# Nanobody swaps against prostate and testis expressed protein 4

The surface covered by this nanobody is a patch of strands and neighbouring loops on prostate and testis expressed protein 4 from Hystricomorpha. It mixes aromatic, aliphatic, polar and charged side chains. Every structure and verdict here comes from computation, with no affinity measured.

Target sequence: MGVLAQVRHKQGLDKKGSEKIHTSEHPVKKMYTLLLLSFSLLGLREVRSLRCNTCIYSQQSRCMQGEGFCLAKNDEACATIYYYKSNEHLYSTHMCKYRCKEEHGRRGDLMRVTMCCYKNLCNIA

Starting nanobody: DVQLVESGGGLVQPGGSLRLSCAASESTIKDYSMAWYRQGPGEQRELVAVILSSGGPIYADSVKGRFTISRDNAKNMVYLLMSNLRPEDTAVYYCNRLGSQPWGQGTQVTVSS

Folding the sequences together gives this model.
Amino acid sequence: MGVLAQVRHKQGLDKKGSEKIHTSEHPVKKMYTLLLLSFSLLGLREVRSLRCNTCIYSQQSRCMQGEGFCLAKNDEACATIYYYKSNEHLYSTHMCKYRCKEEHGRRGDLMRVTMCCYKNLCNIA
Amino acid sequence: DVQLVESGGGLVQPGGSLRLSCAASESTIKDYSMAWYRQGPGEQRELVAVILSSGGPIYADSVKGRFTISRDNAKNMVYLLMSNLRPEDTAVYYCNRLGSQPWGQGTQVTVSS
């Protein structure tokens, strides 16, 4: 997606052309210029990347299965979900999570806590 | 990584109050959910309270209404204000990032007449 250099509509790009490109404003040139700006904006959106830890489950600050990394997509954050029973930690999971929201829930003696964070590899055990 | 030191424990009578402190020395805690745990004699370590990175607190049912967790991100501190203490609150109290190890030395709280 980052296929071209930044080009601005009112740009000084005309000077490399021969004479006074300023004297001619064909619709095709405007359309071409707008297309170049469009690619530049798409390239800018691709610059954001957030790396997160993944782990199927972790206990005692160690990933027990499925240790790895993911690149967060748009609208994802690094997340850890903690599971407790009777206030004792059972295990956690670590992932890139779509529309991550910090929250908790209880059902009897079971508790689930979701943490979201937005720095590279911030969701460590 | 973050090093955490617990303090503020002591001997207190039933019904009394204590304020525990947790000092982080090397790294900021602002991006992490922090927790207090406790371990009584011969017991497993249990979660007491959580303060989310967004600031919201969560409490074990046994301490709800009596304990207050708070954080001061500018000072890299987490606090546990314990009120109306009972003998069953006697334990070593530990601070950590939620779900993390290793554990510090903790701070002893003893509630006794």

Residues are numbered sequentially along each chain, without an antibody numbering scheme. Each mutant carries one nanobody swap and is compared with the incumbent, the best design so far.

## Gln101Gly

Q: The starting design has no reliable placement on the target, so Gln101 in CDR3 has no known partner. What does glycine do here?

A: The modelled interface improves, and this mutant becomes the incumbent. The backbone of Gly101 hydrogen-bonds to the target's Ser61. Removing the side chain may let the loop approach more closely.

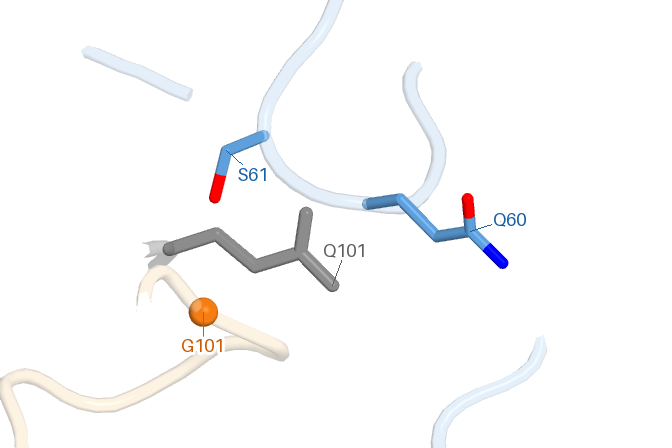
Gln101Gly near target Gln60 and Ser61, with the old side chain gray, the new one orange and target residues blue, as in all close-ups. These views use one predicted model apiece and draw its polar contacts as dashes; only those that persist from model to model count as bonds in the text.

## Ser54Gly

Q: Ser54 in CDR2 hydrogen-bonds to the target's Glu102 through backbone and side chain. How does glycine compare?

A: The mutant is predicted to bind worse, and serine stays. The nanobody no longer settles convincingly, perhaps because the hydroxyl helped anchor it to the carboxylate.

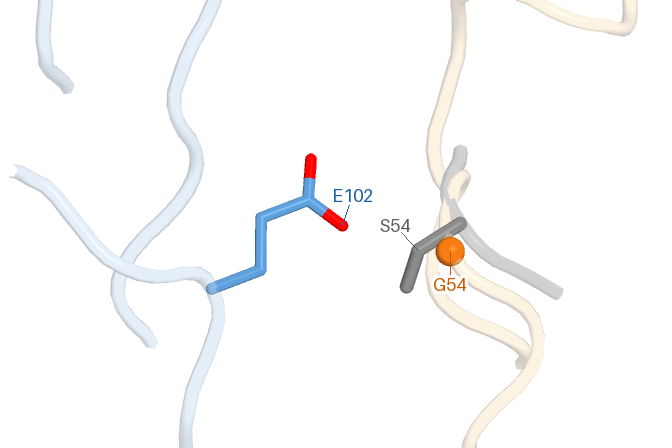
Ser54Gly beside target Glu102.

## Ile58Gly

Q: Ile58 in CDR2 rests against the target's His104 and Val113. What happens with glycine?

A: The modelled interface deteriorates sharply, so isoleucine is kept. No dependable arrangement emerges. Glycine presumably leaves a gap where a nonpolar side chain covered the strands.

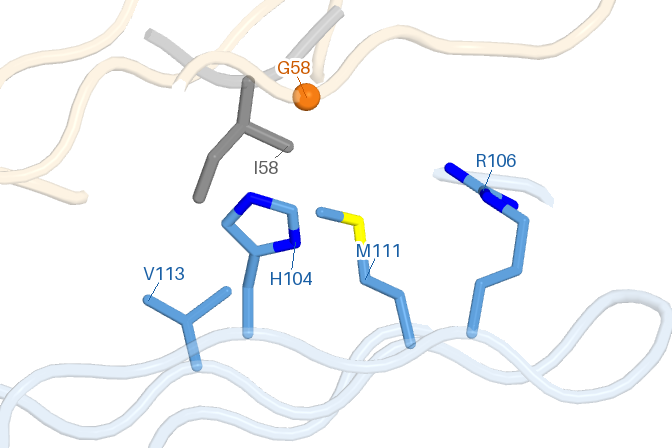
Ile58Gly with target His104, Arg106, Met111 and Val113.

## Ser100Gly

Q: Ser100 in CDR3 hydrogen-bonds to the backbone of the target's Gln60 and leans on its His89. How does glycine fare?

A: Predicted binding is better, and the swap joins Gly101 in the incumbent. Gly100 only grazes the target's Ser61, and the nanobody's Leu98 loses a backbone hydrogen bond to target Tyr82. These contacts do not explain the gain, though glycine may permit a more comfortable turn.

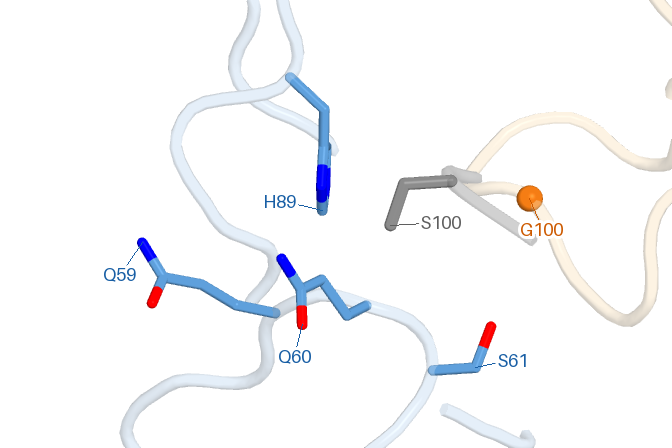
Ser100Gly with target Gln59, Gln60, Ser61 and His89.

## Leu98Ile

Q: Leu98 in CDR3 nestles against the target's Tyr82, Tyr84 and Val113. What comes of using its isomer, isoleucine?

A: Much worse binding is predicted, and leucine remains. The nanobody's position becomes uncertain. Isoleucine is similarly hydrophobic but branches nearer the backbone, so shape probably matters on this aromatic patch.

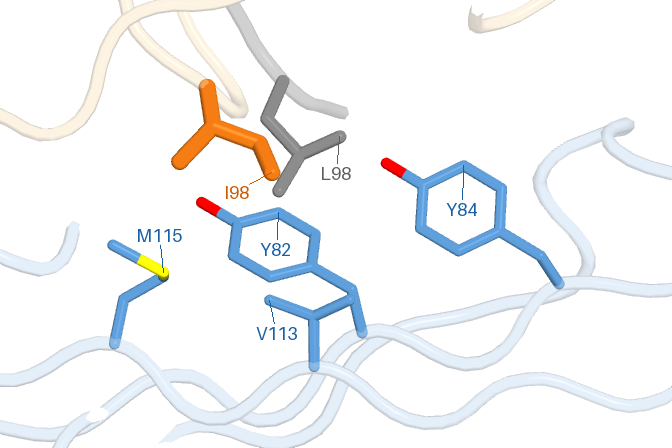
Leu98Ile with target Tyr82, Tyr84, Val113 and Met115.

## Leu52Val

Q: Leu52 in CDR2 makes only light contact with the target's Glu102, His104 and Val113. What does valine change?

A: The modelled interface deteriorates greatly, and the swap is dropped. The complex has no trustworthy geometry. Despite its light contacts, leucine may fill space or support the loop in a way that shorter valine cannot.

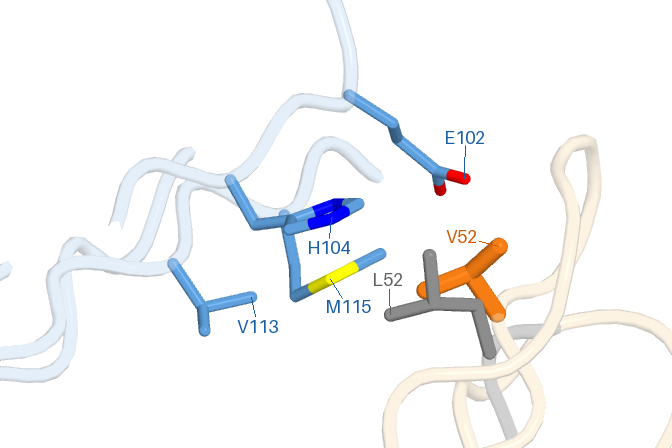
Leu52Val with target Glu102, His104, Val113 and Met115.

## Ser53Thr

Q: Ser53 in CDR2 hydrogen-bonds to the target's Glu102. What is the effect of threonine?

A: This mutant is predicted to bind far better and takes over as incumbent. Thr53 keeps the side-chain bond and also engages Glu102 through its backbone. The added methyl may steady the loop with its donors facing the carboxylate.

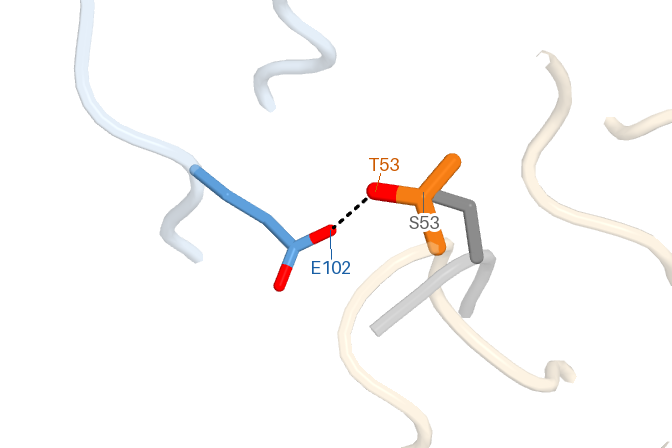
Ser53Thr beside target Glu102.

## Pro57Ala

Q: Pro57 in CDR2 has no lasting contact with the target. What does alanine do?

A: The modelled interface is essentially unchanged, and the incumbent keeps proline. Ala57 likewise finds no steady partner, although the nanobody's Leu47 gains contact with target Met111. The proline ring seems to matter little here.

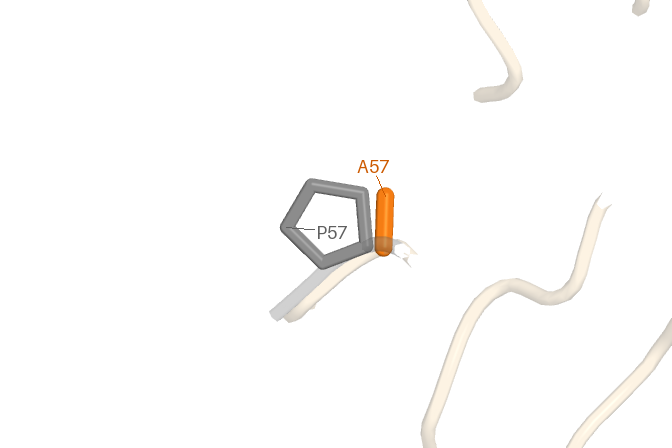
Pro57Ala, with no target residue close enough to draw.

## Leu52Asp

Q: In the current incumbent, Leu52 in CDR2 lies against the target's Glu102. How does aspartate compare?

A: Predicted binding is far worse, so leucine stays. No clear docking position survives. Aspartate could repel Glu102, but neutral valine also fared badly, suggesting that leucine's size and shape count too.

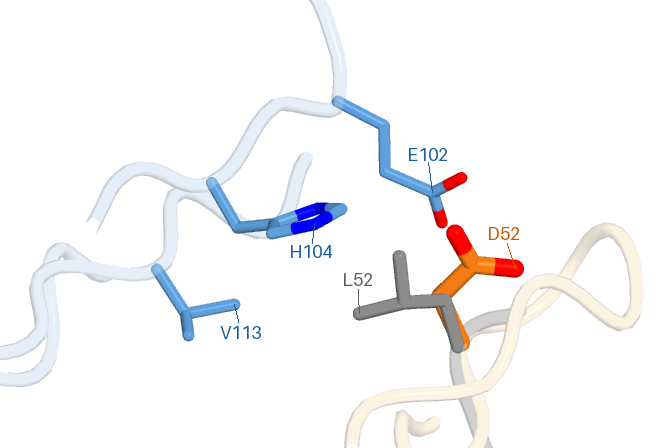
Leu52Asp laid onto the earlier design's pose, with target Glu102, His104 and Val113.

## Ser54Thr

Q: Ser54 in CDR2 still offers backbone and side-chain hydrogen bonds to the target's Glu102. What happens with threonine?

A: The modelled interface deteriorates, and serine is retained. Thr54 preserves those bonds and also presses against Glu102, so the contacts give no obvious cause. Taken with the glycine result, this suggests a preference for a hydroxyl without extra bulk.

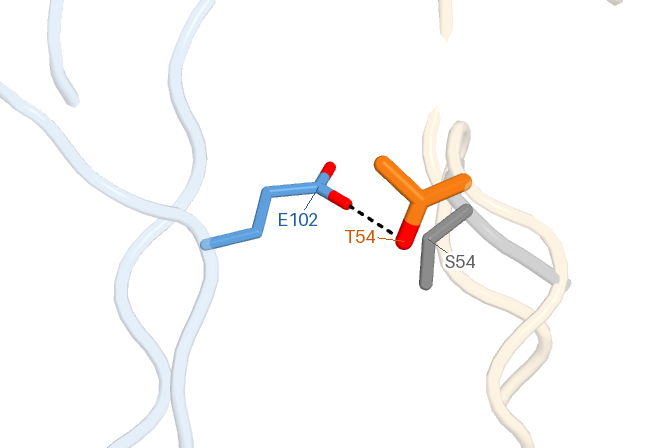
Ser54Thr beside target Glu102.

## Gly99Leu

Q: The backbone of Gly99 in CDR3 hydrogen-bonds to the target's Tyr84. How does leucine fare?

A: It is predicted to bind much worse and is discarded. The nanobody cannot be placed with confidence. A bulky side chain probably keeps the backbone from lying close to the target's strand.

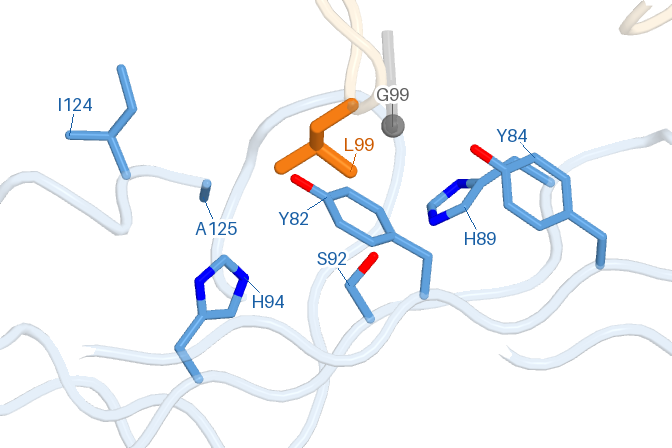
Gly99Leu with target Tyr82, Tyr84, His89, Ser92, His94, Ile124 and Ala125.

## Gly100Asp

Q: In the current incumbent, Gly100 in CDR3 makes a backbone hydrogen bond to the target's Ser61. What does aspartate do?

A: The modelled interface deteriorates markedly, so glycine stays. The binding geometry becomes unreliable. Since glycine also beat serine, this turn may have little room for a side chain, particularly a charged one.

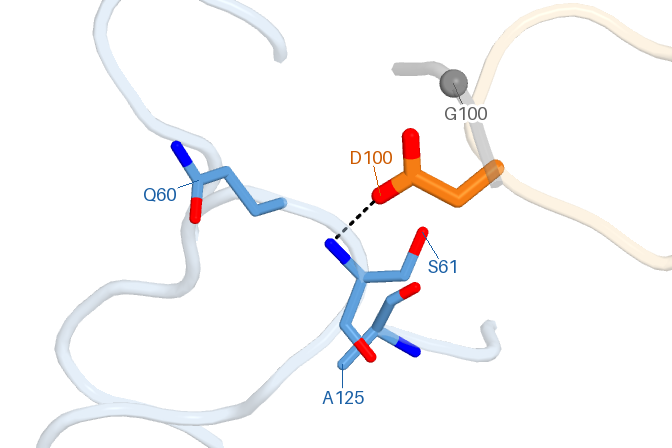
Gly100Asp with target Gln60, Ser61 and Ala125.

## Ile58Leu

Q: Ile58 in CDR2 now sits against the target's His104. What is the effect of leucine?

A: Far worse binding is predicted, and the incumbent stands. Leu58 touches both His104 and Val113 of the target, so lost contact is not the explanation. Isoleucine's branching near the backbone may better support this stretch of the nanobody.

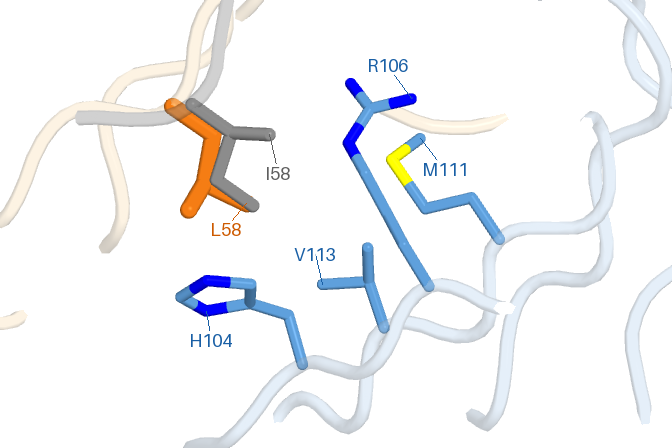
Ile58Leu with target His104, Arg106, Met111 and Val113.

## Ile58His

Q: What comes of replacing the same Ile58, which meets the target's His104, with histidine?

A: The modelled interface deteriorates steeply, and isoleucine remains. The mutant finds no convincing placement. A flat, polar ring joins glycine and leucine as a poor substitute, which points to a need for isoleucine's particular nonpolar shape.

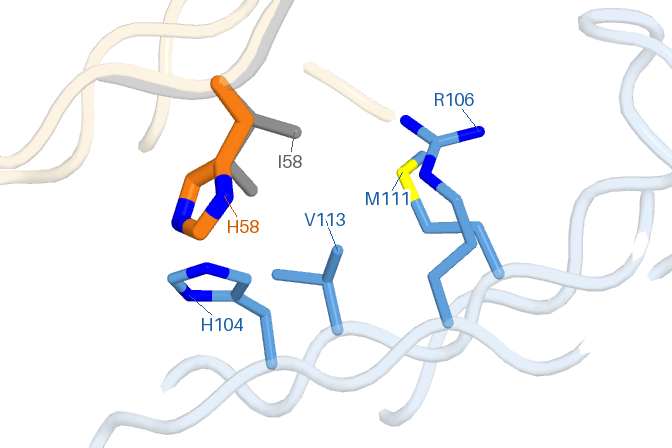
Ile58His laid onto the earlier design's pose, with target His104, Arg106, Met111 and Val113.

## Gly100Phe

Q: Gly100 in CDR3 reaches the target's Ser61 through a backbone hydrogen bond. How does phenylalanine compare?

A: This mutant is predicted to bind far worse and is set aside. Its position on the target is unresolved. Serine, aspartate and phenylalanine all trail glycine, so space or backbone flexibility probably matters more than side-chain chemistry.

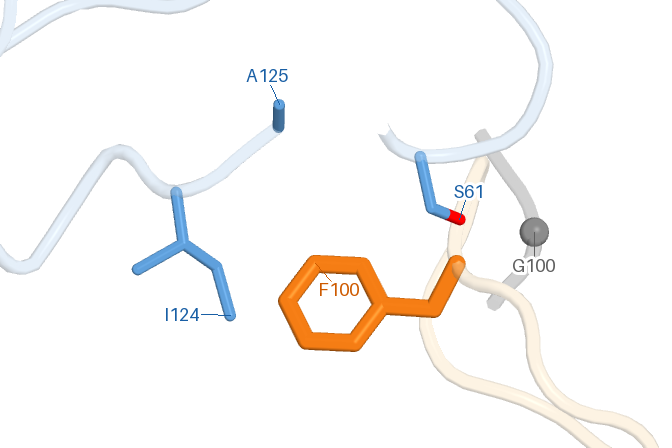
Gly100Phe laid onto the earlier design's pose, with target Ser61, Ile124 and Ala125.

## Arg97His

Q: Arg97 in CDR3 lies along the target's Ile124 and hydrogen-bonds to the backbone of its last residue, Ala125. What does histidine change?

A: The modelled interface deteriorates badly, so arginine is kept. The nanobody shifts, leaving His97 just brushing target Ser61. Its Leu98 gains a backbone hydrogen bond to target Tyr84, and its Lys30 escapes the like charge of target Lys119. However, its Asp31 loses a salt bridge to Lys119, and its Gln44 leaves target Glu88. Histidine is probably too short to hold the target's tail.

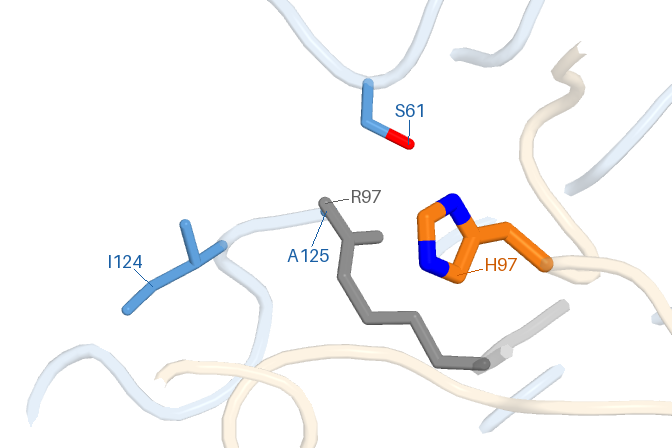
Arg97His with target Ser61, Ile124 and Ala125.

## Tyr59Gln

Q: Tyr59 in CDR2 uses its backbone to hydrogen-bond to the target's Arg106. What happens with glutamine?

A: Predicted binding is worse, and tyrosine stays. Gln59 keeps the backbone bond, so the contacts leave the decline unexplained. The ring may help support the nanobody's own structure.

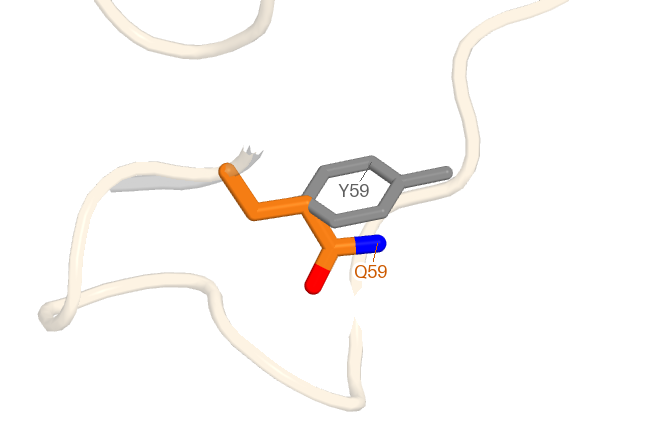
Tyr59Gln, with no target residue close enough to draw.

## The resulting design

The best design overall carries Ser53Thr, Ser100Gly and Gln101Gly. It is predicted to bind far better than the start, with a confidently modelled interface.

Final nanobody: DVQLVESGGGLVQPGGSLRLSCAASESTIKDYSMAWYRQGPGEQRELVAVILTSGGPIYADSVKGRFTISRDNAKNMVYLLMSNLRPEDTAVYYCNRLGGGPWGQGTQVTVSS

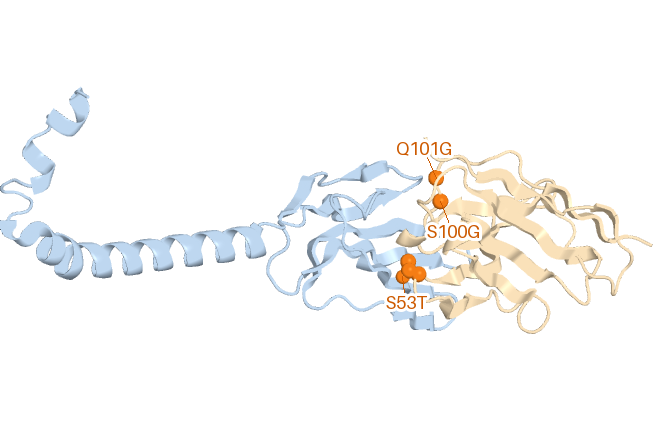
The whole final complex, with the target pale blue, the nanobody pale orange and side chains that differ from the start as orange spheres.

## What this target wants from a binder

In CDR3, the predictions favor glycines at positions 99 to 101, whose backbone bonds to the target's Tyr84 and Ser61. They also favor leucine at 98, against target Tyr82, Tyr84 and Val113, and arginine at 97, long enough to reach target Ile124 and Ala125.

In CDR2, they favor the hydroxyls of Thr53 and Ser54 around the target's Glu102, with Leu52 alongside. Isoleucine is preferred at 58, against target His104, and tyrosine at 59, where the backbone meets target Arg106. Position 57 tolerates alanine.

Other modelled contacts were never tested by a swap. In CDR1, Asp31 pairs with target Lys119 and Tyr32 meets target Ile124. In the framework, Tyr37, Gln44 and Leu47 cover the target's Tyr84, Asn87 and Glu88.

The predictions argue against adding side chains at 99 or 100, placing an acid at 52 and shortening Arg97. They also warn against treating similar residues as interchangeable: leucine and isoleucine cannot stand in for each other at 58 or 98, and threonine helps at 53 but hurts at 54.